The target is heat shock protein 15 from a Gammaproteobacteria bacterium.

Target sequence: MSDRSRPLDQMRIDRWLWAARFYKTRSQAKIAVAGGKVRVNGAKAKPSREVRICDSLNITRGNDQIDIVVVALANQRGPAPVAQALYSETPESVERRAAHKAQRRMERAGLRMPKTKPSKRDRRHLMRMKTETEPD

Starting minibinder sequence: HIEGISEAEVERVFQPYLDELQPRGQEIRRALEAAGEFSYDRLYDEFDVAIEERFDRFARQLREEHGVELTDEDIPDEFVDRFWAIAYAIAEQQ

Computed backbone of the complex, before any changes:
């Protein structure tokens, strides 16, 4: 890769998203862009949108949103480390995703909090309540 | 890995589509060069179409012959990467 006579300065966003491994197929990337899942520099991306180095992208994938800056362009989908080198996640995005993950963990713990059986005292209270309330 | 079918049988079903793509990719490149329109962007646009068509046929064949329903989300990265390896090799020819 030593030919500098024709460097890439922009490329279609769907190809870039695919090369960076945000989407498994280029069709999935095209659908995501058309469906409003990708914003470029704060604006909803058009299917024909091209990206450049230093563009800011907000990408929605499932329940996750990630904000990144484009660091490099590539026409090929390489191994995961190469793909990850095409962008840099913003510090704010890292923090937001970490907070969201922590919140989901707390919600699962809260929704499934009874890890322990009721104590013998608790069971006696429940039994007494049943027998002393309106009998059926 | 695709549930409901062995790896050996998936490979047998998939391989002919790879075999078809190679000469088709060469035809695409030659046509673009003859028209003075060759570029990575144009070549990869054409490969997008050719690969998607073959994935559609592959998925249909799996459904019809093996009862396996394959969605875009279920496509293993391995098959995507194998198709595109052909495109990259053809793009780098000179």
């Amino acid at each position: 890769m030593s030919d500098r006579s024709r460097p890439l300065d922009q490329m279609r966003i769907d190809r870039w998203l695919w090369a960076a491994r945000f989407y498994k197929t280029r069709s999935q990337a095209k659908i995501a862009v058309a469906g409003g899942k990708v914003r470029v520099n704060g604006a909803k991306a058009k299917p024909s949108r091209e990206v450049r180095i230093c563009d800011s992208l907000n990408i929605t994938r499932g329940n996750d949103q990630i904000d990144i800056v484009v660091v490099a362009l590539a026409n090929q989908r390489g191994p995961a480390p190469v793909a990850q080198a095409l962008y840099s996640e913003t510090p704010e995005s890292v923090e937001r995703r970490a907070a969201h993950k922590a919140q989901r963990r707390m919600e699962r713990a809260g929704l499934r909090m009874p890890k322990t059986k009721p104590s013998k005292r608790d069971r006696r209270h429940l039994m007494r309540m049943k027998t002393e309330t309106e009998p059926d | 890995h695709i549930e409901g079918i062995s790896e050996a049988e998936v490979e047998r079903v998939f391989q002919p589509y790879l075999d078809e793509l190679q000469p088709r990719g060469q035809e695409i490149r030659r046509a673009l060069e003859a028209a003075g329109e060759f570029s990575y962007d144009r070549l990869y646009d054409e490969f997008d179409v050719a690969i998607e068509e073959r994935f559609d046929r592959f998925a249909r064949q799996l459904r019809e012959e093996h009862g396996v329903e394959l969605t875009d989300e279920d496509i293993p990265d391995e098959f995507v990467d194998r198709f595109w390896a052909i495109a990259y090799a053809i793009a780098e020819q000179q």

All structures and outcomes here are computed predictions, with no binding measurements behind them.

## Trial 1: D77Q + D81N

With the starting design as the template, D77Q + D81N comes out behind in the prediction. Both substitutions replace a negative carboxylate on binder helix 3 with a neutral amide. Neither design is placed reliably on the target, so no particular contact explains the decline, although the lost charge may matter.

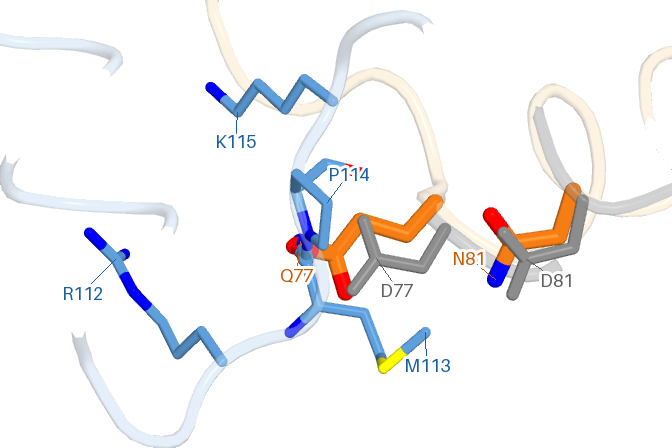
D77Q + D81N near target R112, M113, P114 and K115, with the old binder laid onto the new pose and old side chains in gray, new ones in orange and target residues in blue. In every panel, a dashed line is a polar contact in that particular model; a bond that most other predictions lack is treated as absent in the text.

## Trial 2: E73R + Y88L

E73R + Y88L is computed to be unfavorable. One substitution reverses a charge in a binder loop, and the other trades an aromatic ring on helix 3 for a smaller aliphatic group. The binding mode remains uncertain, and the two effects cannot be separated.

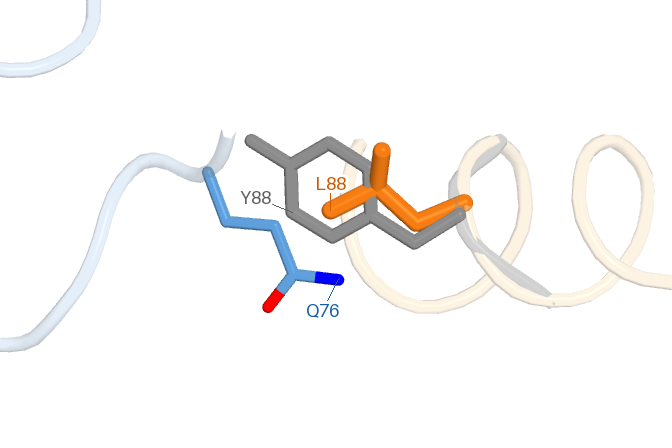
Y88L beside target Q76, with the old binder superimposed on the new pose.

## Trial 3: D48N

D48N is predicted to be harmless, leaving the design about level with the template. Asparagine keeps the size and some of the hydrogen-bonding ability of this helix 2 aspartate while removing its charge. As neither design docks convincingly, the tie says little about a formed interface. The substitution is not kept.

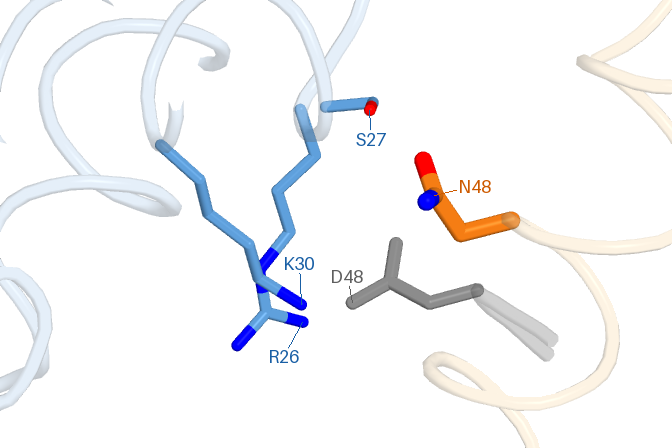
D48N with target R26, S27 and K30.

## Trial 4: D81S

Predicted affinity decreases with D81S. Serine is shorter than aspartate and uncharged. There are no dependable contacts to compare, but this substitution is made alone, so it suggests more directly than trial 1 that the aspartate at binder position 81 is useful.

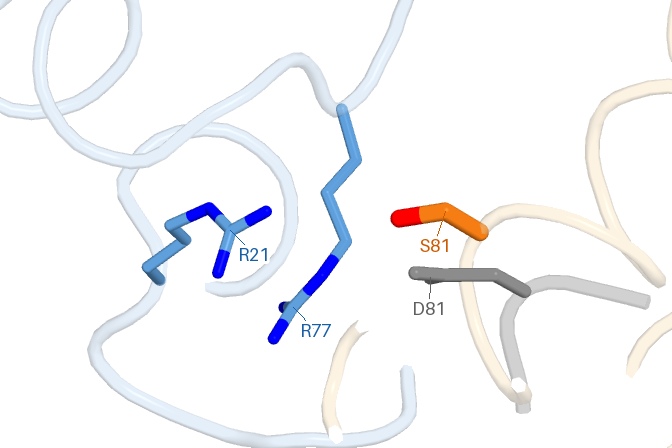
D81S with target R21 and R77.

## Trial 5: D41W

D41W leaves predicted affinity essentially unchanged. A small acid on binder helix 2 becomes a bulky aromatic residue, and the binder still has no well-defined placement. Extra hydrophobic surface here appears insufficient to settle it, and the template stays as it is.

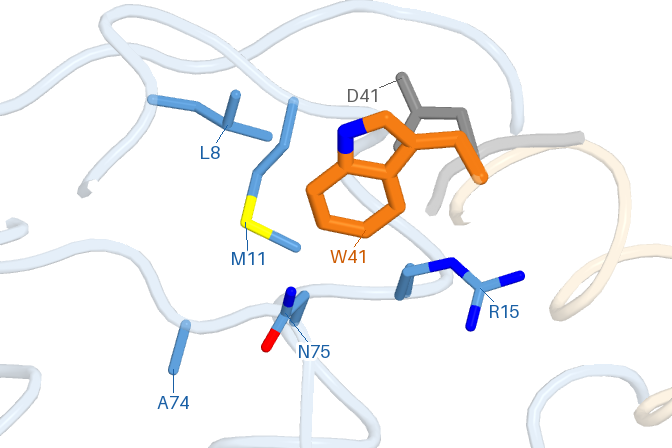
D41W among target L8, M11, R15, A74 and N75.

## Trial 6: D45Y

D45Y is inferior to the template by the score. This is another exchange of an acid for an aromatic ring, one helical turn from binder position 41. Position 45 may depend more on its carboxylate, though both modelled complexes are too uncertain to show why.

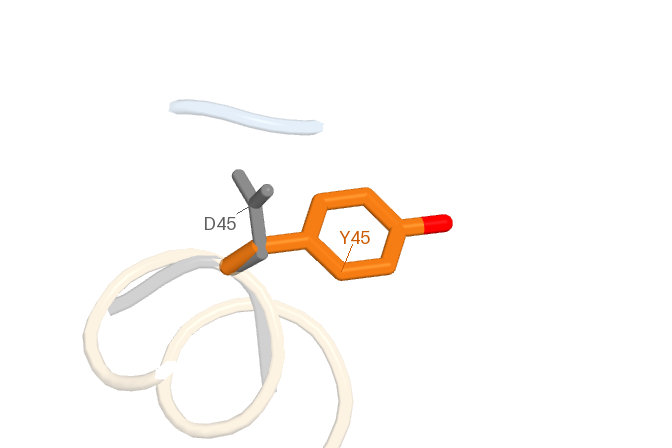
D45Y, with the old binder laid onto the new pose and no target residue close enough to draw.

## Trial 7: Y44E

Y44E is computed to be neutral. It removes a ring from binder helix 2 and adds a negative charge, without producing a trustworthy docking arrangement. Simply making the binder more acidic does not seem to be enough, and the starting design remains the template.

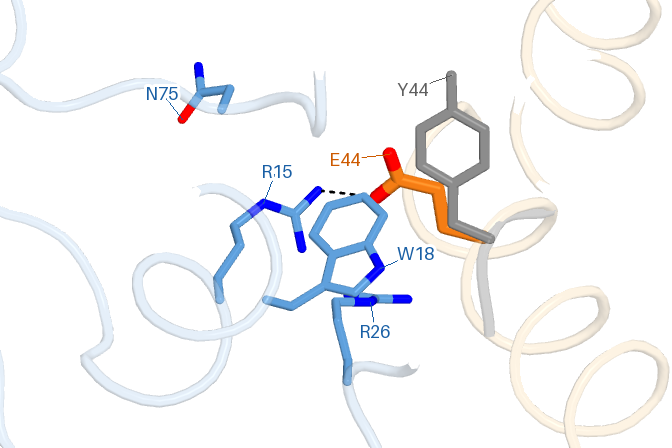
Y44E near target R15, W18, R26 and N75, with the old binder overlaid on the new pose.

## Trial 8: D41E

Predicted affinity increases with D41E, and this variant becomes the template. The binder now adopts a credible pose, in which its E41 lightly brushes target R12 and R15. Glutamate carries the same charge as aspartate but reaches one methylene farther. Since tryptophan made no difference here, the likely advantage is charge combined with reach toward the arginines, although such faint contacts explain the gain only in part.

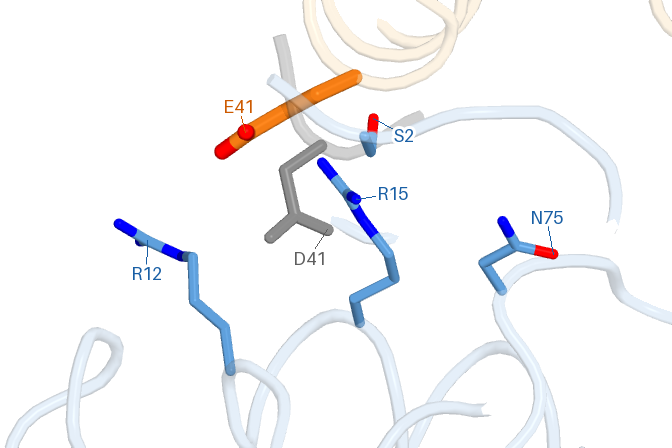
D41E with target S2, R12, R15 and N75.

## Trial 9: S39M + E73Y

S39M + E73Y is predicted to be harmful. Both positions lie in binder loops: in the template, S39 has no persistent contact with the target, and E73 only grazes target K24. The variant no longer docks reliably. Losing an acid near a lysine could contribute, as could altered loop geometry, but these sparse contacts do not identify the cause.

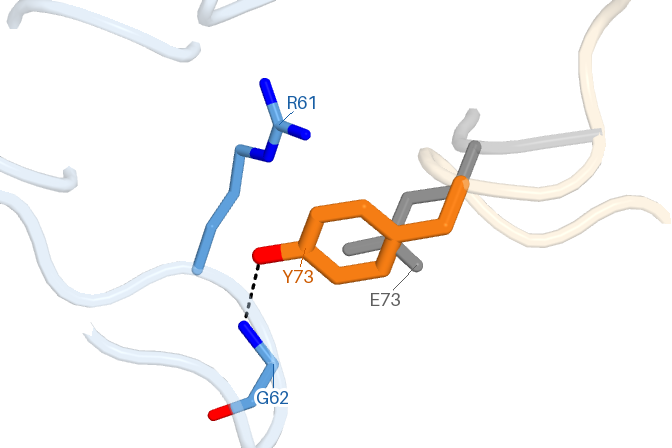
E73Y with target R61 and G62.

## Trial 10: D77T

With D77T, predicted affinity decreases sharply. In the template, D77 on helix 3 forms salt bridges with target R21, K24 and R77. Threonine can make hydrogen bonds but cannot balance this cluster of positive charge, and the variant has no dependable pose. The acid probably acts as an anchor, which also fits the result for the pair containing D77Q.

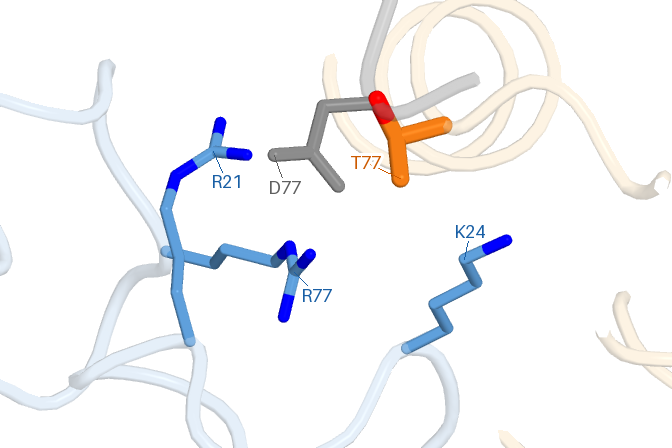
Binder substitution D77T with target R21, K24 and R77.

## Trial 11: W84I

W84I comes out far behind in the prediction. Binder W84, on helix 3, rests against target W18, providing a nonpolar contact in a largely charged site. With isoleucine, the placement of the binder becomes uncertain. Hydrophobicity alone seems insufficient, presumably because a small branched side chain cannot cover the surface that an indole ring does.

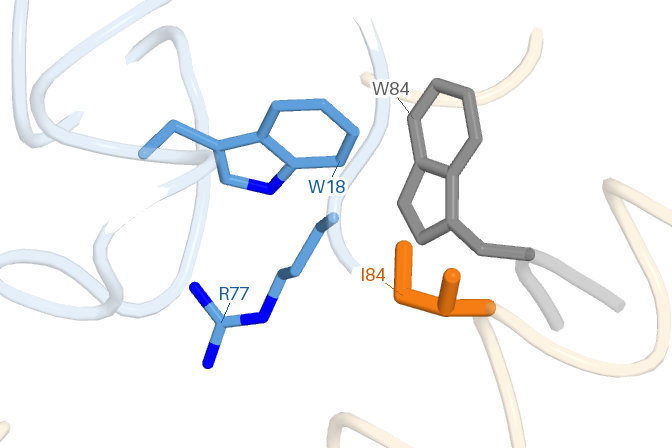
W84I with target W18 and R77.

## Trial 12: E52R

E52R is computed to be strongly unfavorable. The template's E52, on helix 2, hydrogen-bonds to target S27, whereas the variant has no settled binding mode. Arginine replaces a hydrogen-bond acceptor with a longer donor and brings positive charge toward an already basic surface. Either change could account for the loss.

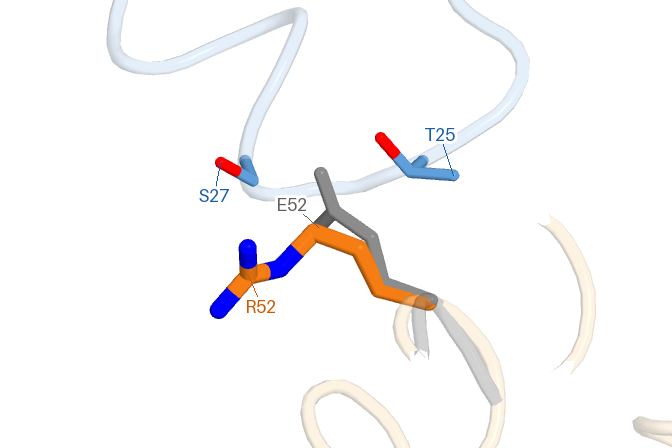
E52R near target T25 and S27, with the variant laid onto the template's pose.

## Trial 13: D81E

D81E is far inferior by the score. Binder D81 forms a salt bridge with target R21 in the template, and although glutamate preserves the charge, the pose becomes unreliable. Together with D81S, this suggests that the position needs a carboxylate at the shorter reach of aspartate. The same lengthening was favorable at binder position 41, so a conservative substitution has to be judged in its own surroundings.

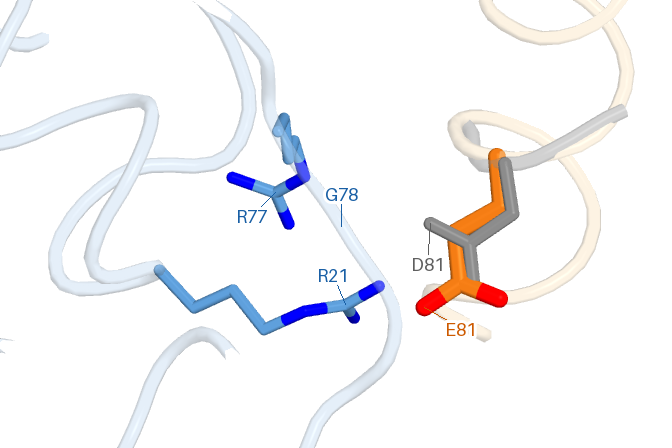
D81E near target R21, R77 and G78, with the variant superimposed on the template's pose.

## Trial 14: E73L + I75V

Predicted affinity decreases with E73L + I75V. In the template, this binder loop meets target K24 through a glancing contact from E73 and a hydrogen bond from the backbone of I75. The variant cannot be placed with confidence. Valine retains the same backbone groups, so any effect on that bond would be indirect. Every pair that replaces E73 has fallen behind, but none isolates its contribution.

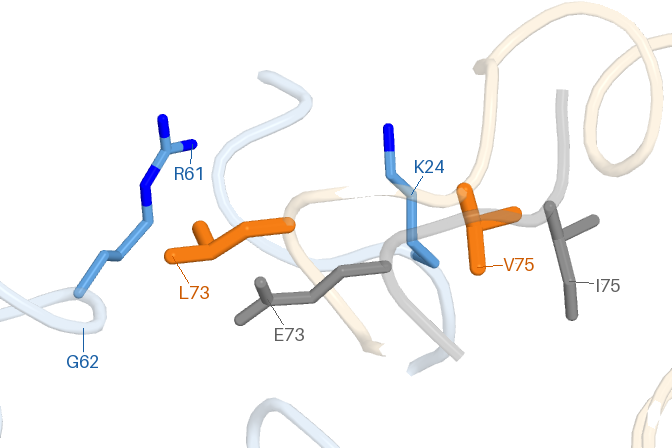
E73L + I75V with target K24, R61 and G62.

## Trial 15: L43F

L43F comes out far ahead in the prediction and joins D41E in the template. Neither leucine nor phenylalanine at this helix 2 position makes a lasting contact with the target, yet the interface changes around it.

Binder E41 gains a salt bridge with target R26, while binder D48 gives up its own salt bridge with R26 and hydrogen-bonds to the backbone of target R26 and S27. The hydrogen bond from binder E52 to target S27 is lost, as is the packing of binder V80 against target R77. The larger ring plausibly alters packing within the binder and so adjusts how helix 2 presents its acids.

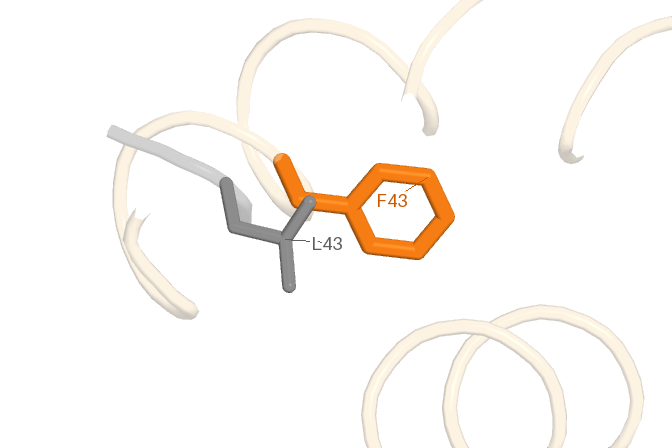
L43F, with no target residue near enough to be shown.

## Trial 16: E92L

E92L is computed to be unfavorable. Binder E92, near the end of helix 3, only skims target Q76, and leucine makes no consistent contact at all. Elsewhere, binder E73 gains packing against target R61. These small changes do not readily explain the decline, which may reflect weaker long-range attraction to the basic site.

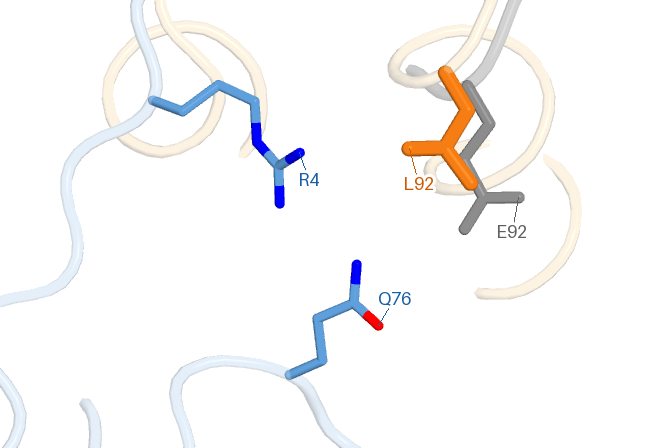
E92L with target R4 and Q76.

## Trial 17: D45R

D45R is predicted to be very harmful. In the template, D45 on helix 2 forms salt bridges with target R15 and R26. An arginine here would be expected to repel those partners, and the variant loses its well-defined pose. The earlier decline with D45Y is consistent with the same need for an acid.

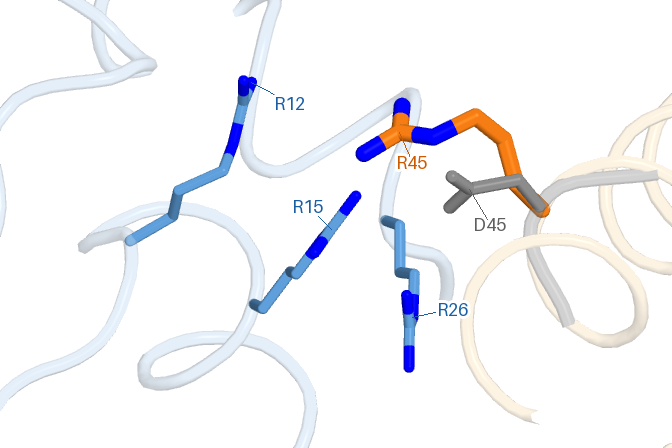
D45R near target R12, R15 and R26, with the variant overlaid on the template's pose.

## Trial 18: Y44I + D77E

Y44I + D77E is superior by the score, and both substitutions enter the template. On binder helix 2, Y44 lies against target R26 and Q76 and hydrogen-bonds to Q76. Isoleucine gives up Q76, keeps R26 and packs against target W18, a suitable partner for a nonpolar side chain. On helix 3, E77 retains the salt bridges that aspartate made with target R21, K24 and R77.

Other contacts appear as well: binder Y40 packs against target N75 and hydrogen-bonds to its backbone, and binder D81 adds a salt bridge with target R77. The pair may let both helices sit more snugly, but neither substitution is tested alone, so the credit cannot be divided.

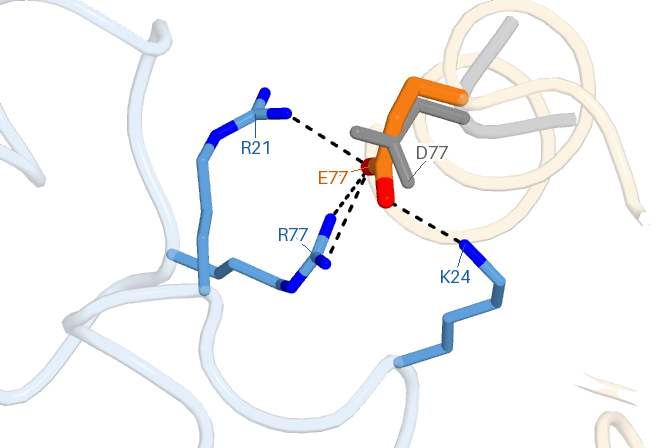
Binder substitution D77E with target R21, K24 and R77.

## Trial 19: Y88N

Predicted affinity decreases steeply with Y88N. Binder Y88, on helix 3, packs against target W18 and Q76 and hydrogen-bonds to the backbone of target R77. The shorter asparagine scarcely reaches Q76 and R77, and the binder shifts position. Its Y40 loses its hold on target N75, and its E52 no longer rests against target S27.

The tyrosine therefore seems to brace the wider interface. The decline with the pair containing Y88L is compatible with that reading. The template is retained.

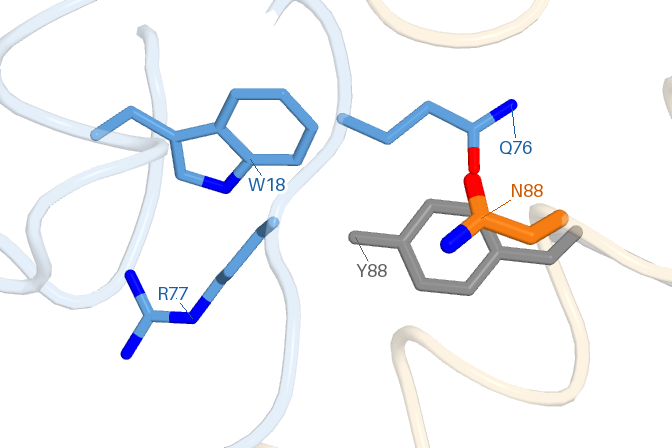
Y88N with target W18, Q76 and R77.

## The final design

The best design is the template from trial 18, carrying D41E + L43F + Y44I + D77E. It comes out far ahead of the starting design in the prediction, and its interface is modelled with confidence.

Final sequence: HIEGISEAEVERVFQPYLDELQPRGQEIRRALEAAGEFSYERFIDEFDVAIEERFDRFARQLREEHGVELTDEDIPEEFVDRFWAIAYAIAEQQ

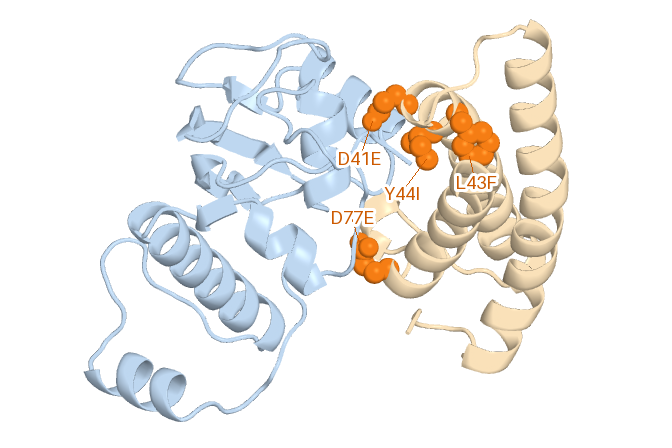
The whole final complex, with the target in pale blue, the binder in pale orange and the side chains that differ from the start as orange spheres.

## What the target wants from a binder

The predictions favor well-placed acids facing two basic patches. On binder helix 2, E41 and D45 pair with target R15 and R26. On helix 3, E77 pairs with target R21, K24 and R77, and binder D81 with target R21 and R77. Length appears to matter: glutamate is preferred at position 41 and aspartate at 81, while either acid makes the salt bridges at 77.

They also favor nonpolar packing around target W18, supplied by binder I44 and the large aromatic residues W84 and Y88. Those aromatics additionally hydrogen-bond to the target backbone, at K24 and R77 respectively. Away from direct contact, phenylalanine is strongly preferred to leucine at binder position 43.

Polar binder residues D48 and E52 hydrogen-bond along the target stretch from T25 to Q28. Binder Y40 engages target N75, binder F55 covers target T25, and binder I75 and V80 lie against target K24, though no trial isolates the needs of these four positions.

The changes to avoid, according to the predictions, are arginine at binder position 45 or 52, loss of the acid at 45, 77 or 81, a longer acid at 81, and smaller nonaromatic side chains at 84 or 88. The peripheral acid E92 also appears worth keeping, as, less certainly, does E73.